Mutating a minibinder against a Halobacillus DUF3237 protein

The target, a DUF3237 domain-containing protein from Halobacillus (possibly one domain of it): MSRTISRGNNLIFHTDPGGQTIRAGKWVDVTKSYPDGINVSPFYTIRVFGGNRVVSEGPVTFKLIMKIDQVSFLMLDTITVSPGEQFTKTYDVPGTGLAIKAEADVGGGIDAVDVAVFGYKF

The starting binder, 69 residues long: QEEMDKEFKEQMKKNLEIVKGFSKAELRRKLKKLRRAIRHLEKRGRSEMVKKNLKVQYKSYEAILKRKQ

Predicted structure:
């Protein structure tokens, strides 16, 4: 399974094996179990993997939000991915928390996505 | 892109209610953090959209700080 390919000490977040489902025209907080975002403060660099499963009915837009503190944040990136495609991007960490949201296009049925985040202290 | 701006504005409105309750010292600390983050992104060549979002927050916190005088 692609979600379990990383077993290194650097893996700090991953979606469940079934992925995250999103209904058409809706969004989900993929990192909702971390209200302050995934703690990235120990790391200089993070790598984010996001995939839109081949079974998805349409494109998914991933929104990466870097939290600086309880009230300050930035929209780190926005990436739209077609079914069966994926992205991998590396970011310098200017904050303490990473939140990831995903939104499904209005025209699709049900989409399914996978997310993994890796942290690097170097 | 327009959807990112909408979500940013909605979250910022919620956060500004909390920011209004901060002391002058807390606000100055937040402003320092924002300035450092903006400078970091400038050195790394990050997009103007990302920097713009931080600058909007900076201006908003600065306005709130002025009102506490």
């Amino acid at each position: 399974m692609s979600r379990t390919i990383s077993r290194g000490n650097n893996l700090i977040f991953h979606t469940d094996p079934g992925g995250q489902t999103i209904r058409a025209g809706k969004w989900v907080d993929v990192t909702k179990s971390y209200p302050d975002g995934i703690n990235v403060s120990p790391f200089y660099t993070i790598r984010v993997f996001g995939g839109n499963r081949v079974v998805s009915e349409g494109p998914v837009t991933f929104k990466l939000i870097m939290k600086i503190d309880q009230v300050s944040f930035l929209m780190l990136d926005t990436i739209t991915v077609s079914p069966g495609e994926q992205f991998t991007k590396t970011y310098d960490v200017p904050g303490t928390g990473l939140a990831i949201k995903a939104e499904a296009d209005v025209g699709g049925g049900i989409d399914a996505v996978d997310v993994a985040v890796f942290g690097y202290k170097f | 892109q327009e959807e990112m701006d909408k979500e940013f504005k909605e979250q910022m409105k919620k956060n500004l209610e909390i920011v209004k309750g901060f002391s002058k010292a807390e606000l100055r600390r937040k402003l320092k953090k924002l300035r450092r983050a903006i400078r970091h992104l400038e050195k790394r060549g990050r997009s103007e959209m990302v920097k713009k979002n931080l600058k909007v927050q900076y201006k908003s916190y600065e306005a709130i700080l002025k009102r506490k005088q």

The site lies mostly on the target's strands and adjoining loops. The binder's first helix rests on target Val71 and Phe73, its second reaches Asp69, Asp92 and Pro94, and its third meets Leu74 and Leu76. All structures and binding effects here are computed, not measured. Each round mutates the template, meaning the best binder so far.

Q: Binder Phe8 rests on target Phe73 and Met75, and binder Gln11 also touches Phe73. What is the verdict on Phe8 to Met with Gln11 to Lys: tighter, looser or the same?

A: Looser, by prediction, so the template stays. The mutant has no reliable pose from which to read contacts. Losing an aromatic ring or adding a charge beside this hydrophobic patch could each be responsible.

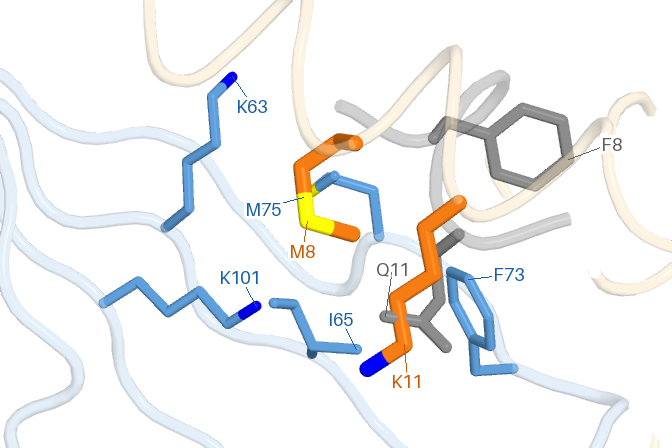
Phe8 to Met and Gln11 to Lys near target Ile65, Phe73 and Met75, with old side chains gray, new ones orange and target residues blue. Throughout, dashed lines are the polar contacts of just the one model drawn; the text counts only contacts that most of the models share.

Q: Binder Val19 sits against target Val71. If we introduce Val19 to Phe, what happens to binding?

A: Predicted binding decreases sharply, and the mutation is dropped. The binder cannot be placed with confidence. A large ring may simply not fit where the compact valine does.

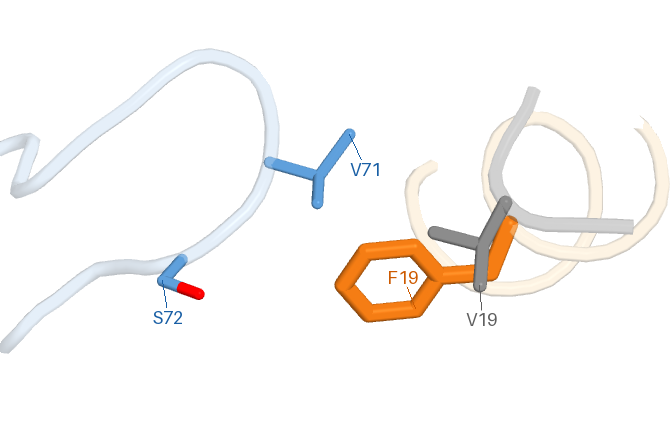
Val19 to Phe, with target Val71 and Ser72.

Q: Ser47, in a binder loop, has no lasting contact with the target. After Ser47 to Asn, does binding go down?

A: No, it is predicted to go up, and Asn47 enters the template. It forms a hydrogen bond to target Asp92. A polar group engaging that carboxylate probably helps anchor the loop.

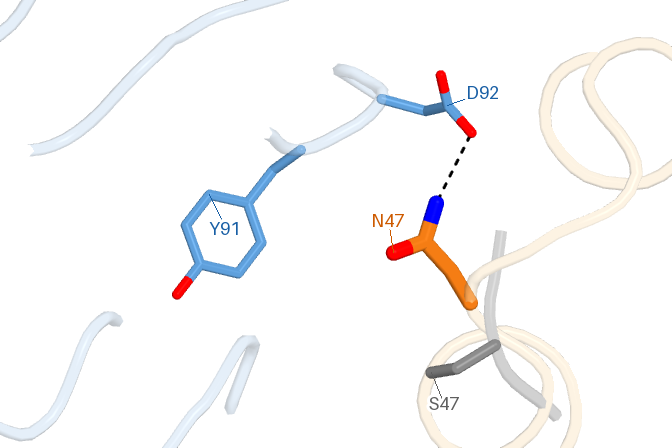
Ser47 to Asn near target Tyr91 and Asp92, with the old binder laid onto the new pose.

Q: Binder Glu7 lies against target Trp27 and forms a salt bridge with target Lys101. Would Glu7 to Tyr help or hurt?

A: It is predicted to hurt badly, so Glu7 remains. No trustworthy pose emerges. Tyrosine lacks the negative charge that pairs with the lysine, and its bulk may add to the problem.

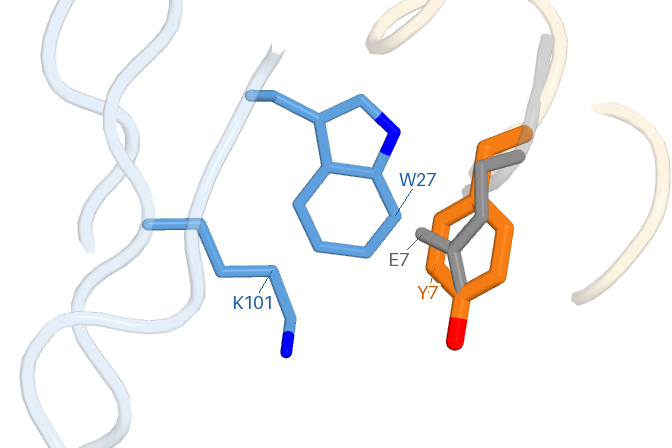
Glu7 to Tyr, with target Trp27 and Lys101.

Q: His40, on the binder's second helix, hydrogen-bonds to the backbone of target Val93. Before His40 to Phe goes on an order sheet, does it hurt binding?

A: No, it helps in the prediction, and Phe40 joins the template. The new ring nestles against target Tyr44, Asp92, Val93 and Pro94. This broader packing, including aromatic and proline surfaces that suit a phenyl ring, seems to outweigh the lost hydrogen bond.

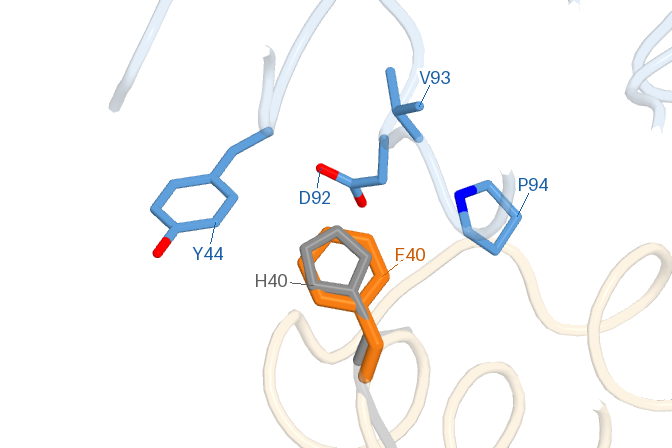
His40 to Phe, with target Tyr44, Asp92, Val93 and Pro94.

Q: Binder Gln1 touches target Thr61, while binder Met4 lies among target Trp27, Thr61, Lys63, Lys101, Ala102 and Glu103. Both hydrogen-bond through their backbones to Glu103. In which direction do Gln1 to Lys and Met4 to Tyr push binding?

A: Steeply downward, as computed, and neither is kept. There is no dependable pose. A rigid tyrosine may fit poorly where flexible methionine is so closely surrounded, but its effect cannot be separated from that of the new lysine.

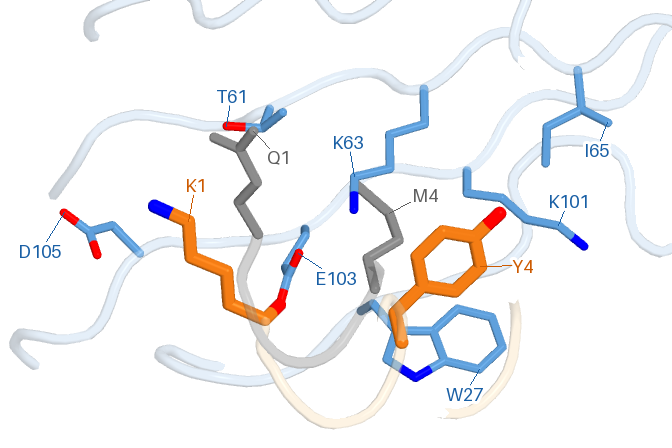
Met4 to Tyr and Gln1 to Lys, with target residues including Trp27, Thr61, Lys63 and Glu103.

Q: The backbone of binder Glu3 hydrogen-bonds to target Glu103, and binder Asn53 only grazes target Leu74. What is the verdict on Glu3 to Gln with Asn53 to Gln: tighter, looser or the same?

A: Tighter, by prediction, and both pass into the template. Gln3 keeps the existing bond and adds one to the backbone of target Gly25. Gln53 lies against target Met75 and hydrogen-bonds to its backbone, while binder Phe8 picks up contact with target Phe73. Removing a negative charge near Glu103 may help, as may the longer reach at position 53, but this round cannot divide the credit.

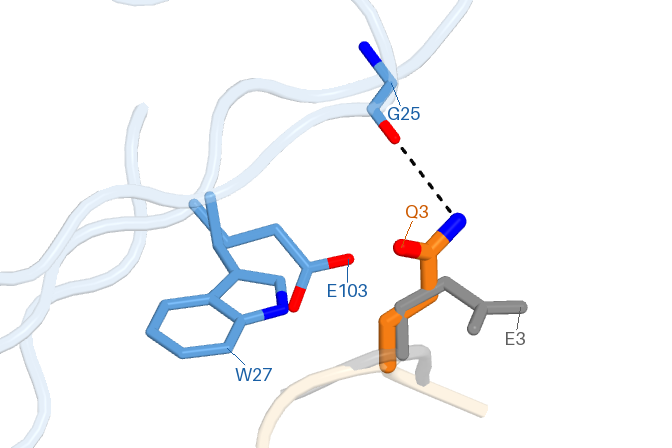
Glu3 to Gln, with target Gly25, Trp27 and Glu103.

Q: Binder Lys30 forms a salt bridge with target Asp69, and binder Gln53 bonds to the backbone of target Met75. If we introduce Lys30 to His and Gln53 to Leu, what happens to binding?

A: Modelled binding decreases greatly, and the template stands. His30 hydrogen-bonds to Asp69 and touches target Val71, but the salt bridge is gone. Leu53 only brushes Met75, and the hydrogen bond to target Ser72 passes from binder Tyr61 to Gln57. Each mutation gives up a polar interaction, so either could account for the drop.

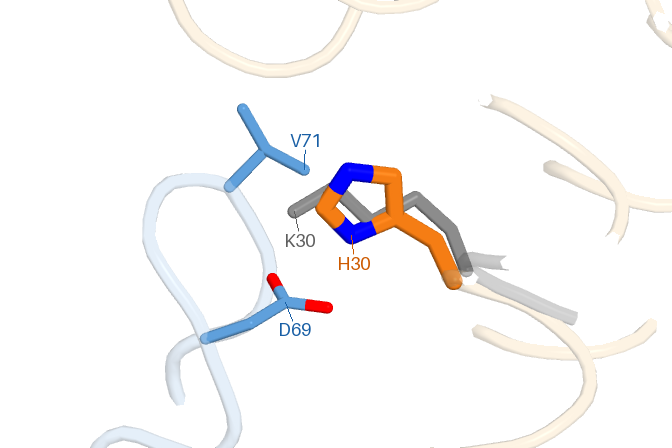
Lys30 to His, with target Asp69 and Val71.

Q: Binder Met4 occupies the patch formed by target Trp27, Thr61, Lys63 and Lys101 through Glu103. After Met4 to Ile, does binding go down?

A: No, predicted binding stays about level, and the template keeps Met4. Isoleucine holds the same contacts except Thr61, while binder Gln3 engages Glu103 more closely and binder Phe8 reaches target Leu74. The patch appears to accept another aliphatic side chain of similar size.

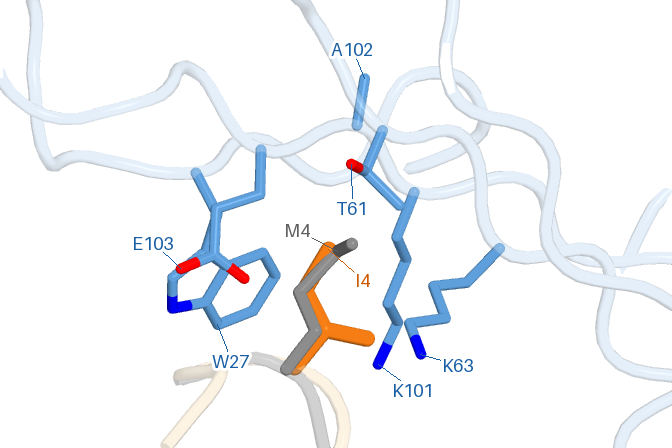
Met4 to Ile, with target Trp27, Thr61, Lys63, Lys101, Ala102 and Glu103.

Q: Arg46, in a binder loop, makes a salt bridge with target Asp92. Would Arg46 to Leu help or hurt?

A: Hurt, according to the prediction, so Arg46 stays. Leucine finds no stable partner on the target, although binder Val50 gains contact with target Leu74. The likely cost is the lost charge pairing at this acidic spot.

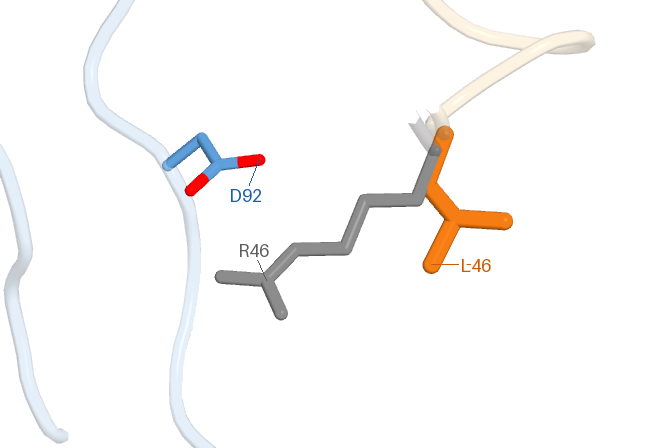
Arg46 to Leu, with target Asp92.

Q: Gln57, on the binder's third helix, hydrogen-bonds to the backbone of target Phe73. Before anyone orders Gln57 to Tyr, does it hurt binding?

A: Yes, predicted binding suffers, and the mutation is set aside. Tyrosine keeps that bond and presses against target Ser72, Phe73 and Leu74. Elsewhere, binder Met4 leaves target Trp27 and Thr61 for Met75, Asp77 and Thr78, and binder Gln3 loses its bond to target Gly25. Accommodating the ring seems to displace the first helix, so a local gain carries a distant cost.

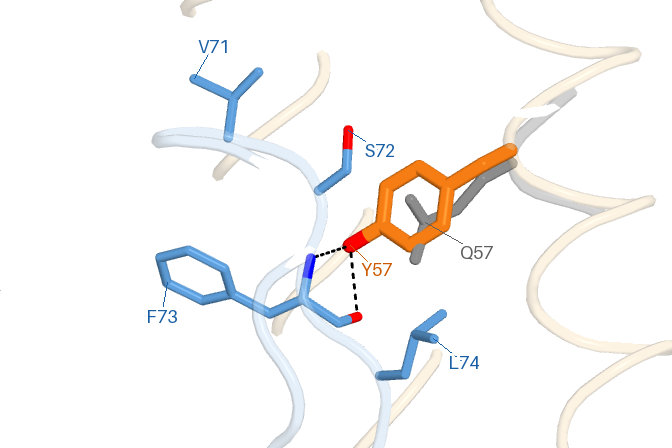
Gln57 to Tyr, with target Val71, Ser72, Phe73 and Leu74.

Q: Binder Glu7 touches target Trp27 and pairs with target Lys101, while binder Asn47 touches and hydrogen-bonds to target Asp92. In which direction do Glu7 to Asp and Asn47 to Ser push binding?

A: Hardly anywhere, as computed, and the template is unchanged. Asp7 preserves both the packing and the salt bridge. Ser47 now bonds to Asp92, which it does not do in the starting design. Binder Arg46 also leans on Asp92, and binder Arg44 bonds to the backbone of target Phe122. Retaining the polar interactions probably explains the tie, though opposing effects could be cancelling.

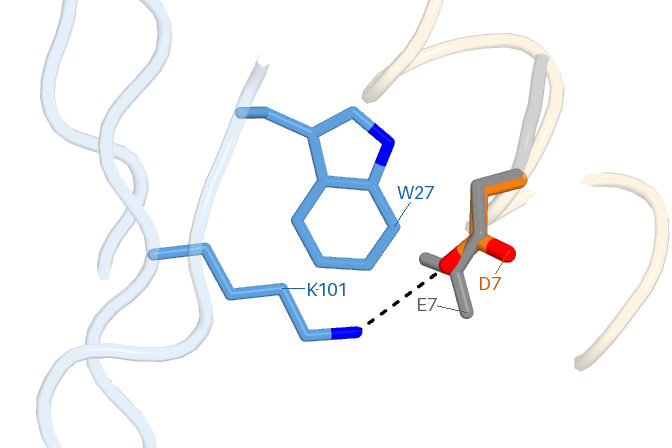
Glu7 to Asp, with target Trp27 and Lys101.

Q: Binder Gln53 rests on target Met75 and hydrogen-bonds to its backbone. What is the verdict on Gln53 to Leu alone: tighter, looser or the same?

A: Much looser, by prediction, so Gln53 is retained. Leucine scarcely reaches Met75, and new contacts from binder Phe8 and Val50 to target Leu74 do not compensate. The strand backbone apparently needs a polar partner despite its hydrophobic neighbours. This mutation could suffice to explain the earlier drop alongside Lys30 to His, leaving the histidine's own effect unknown.

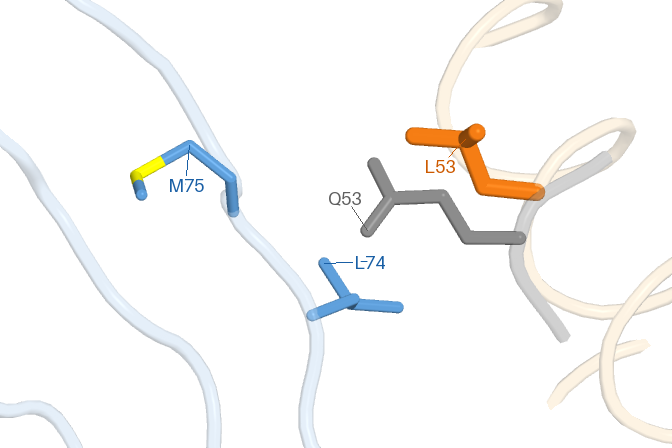
Gln53 to Leu, with target Leu74 and Met75.

Q: Binder Asn15 touches target Val71 and hydrogen-bonds to its backbone. Binder Arg44 bonds to target Thr45 and forms a salt bridge with target Asp92. If we introduce Asn15 to Tyr and Arg44 to Lys, what happens to binding?

A: Predicted binding decreases sharply, and both are discarded. Tyr15 lies on target Val71 and Phe73 without the backbone bond. Lys44 still touches Asp92 but makes neither of arginine's polar links, despite having the same charge. Binder Gln3 also loses target Gly25, and binder Met4 slides off target Trp27 and Thr61. The lost bonds and the shift may both matter, and neither mutation can be singled out.

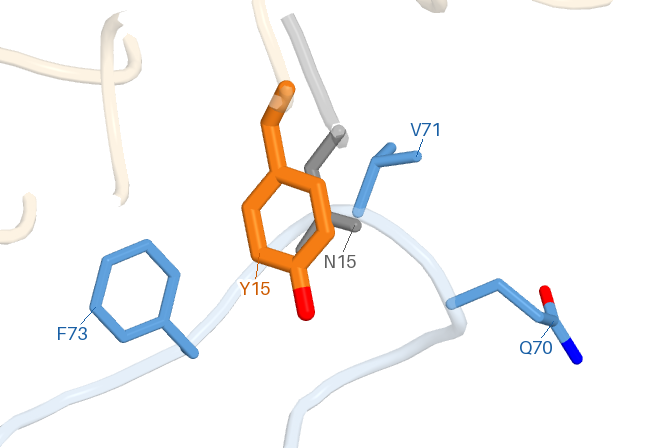
Asn15 to Tyr, with target Gln70, Val71 and Phe73.

Q: Ala37, on the binder's second helix, sits against target Pro94. After Ala37 to Gln, does binding go down?

A: Yes, it is predicted to go down, so Ala37 stays. Glutamine still touches Pro94, while contact with target Ile68 passes from binder Leu34 to Lys33, which also bonds to its backbone. These contacts do not clearly explain the loss.

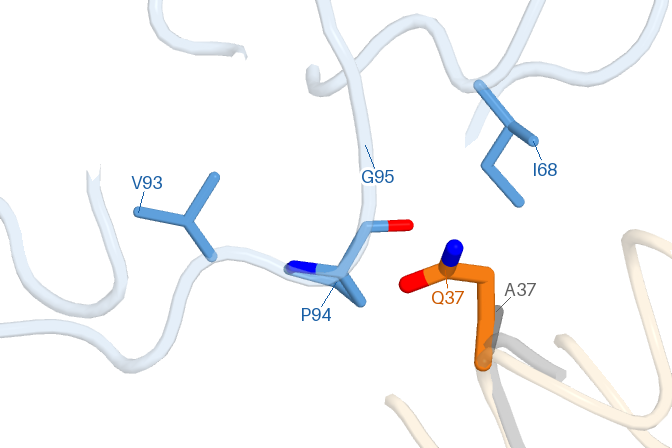
Ala37 to Gln, with target Ile68, Val93, Pro94 and Gly95.

Q: Gln11, on the binder's first helix, touches target Phe73. Would Gln11 to Phe help or hurt?

A: Hurt, in the prediction, and the template keeps Gln11. The ring spreads over target Ile65, Phe73 and Met75, but binder Phe8 loses its hold on Phe73. The links from binder Gln3 to target Gly25 and from binder Glu7 to target Lys101 also disappear. The new ring may compete with Phe8 for the same surface and unseat the helix.

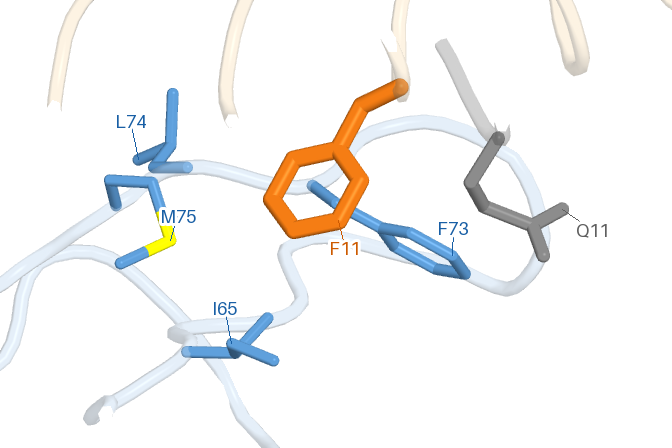
Gln11 to Phe near target Ile65, Phe73, Leu74 and Met75, with the old binder laid onto the new pose.

The best design overall carries Glu3 to Gln, His40 to Phe, Ser47 to Asn and Asn53 to Gln. It is predicted to bind far better than the starting design, and its interface is modelled with confidence.

Its sequence: QEQMDKEFKEQMKKNLEIVKGFSKAELRRKLKKLRRAIRFLEKRGRNEMVKKQLKVQYKSYEAILKRKQ

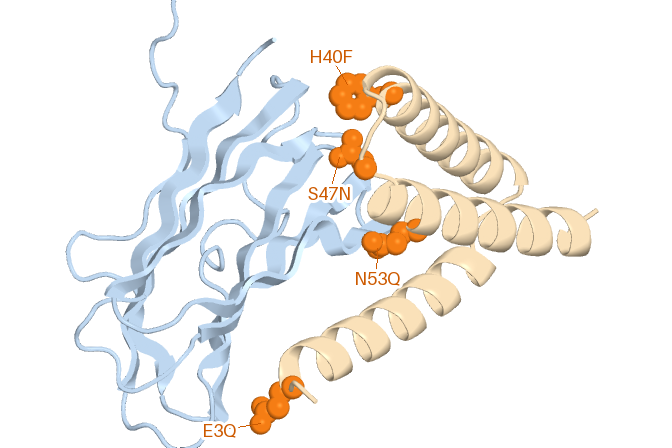
The whole final complex, with the target pale blue, the binder pale orange and the side chains that differ from the start as orange spheres.

Against this target, the predictions favor hydrophobic side chains sized to their patches. On the binder, that means a phenyl ring at position 40 beside target Tyr44 and Pro94, Met or Ile at 4 beside target Trp27, and compact residues at 19 and 37 against target Val71 and Pro94. Binder Phe8 covers target Ile65, Phe73 and Met75, though it is never mutated alone.

They also favor polar side chains that reach the target's backbone, most clearly binder Gln53 at target Met75. Binder Gln3, Asn15, Gln57 and Tyr61 make similar bonds. An acidic residue at binder position 7 suits target Lys101, while target Asp92 is served by binder Arg44, Arg46 and a small hydrogen-bonding residue at 47.

The predictions disfavor trading these polar links for leucine at binder positions 46 or 53. They also disfavor the aromatic rings tried at 7, 11, 19 and 57, and possibly those at 4 and 15, which come only in paired mutations. Extra packing at one position appears worthwhile only when the rest of the interface stays in place.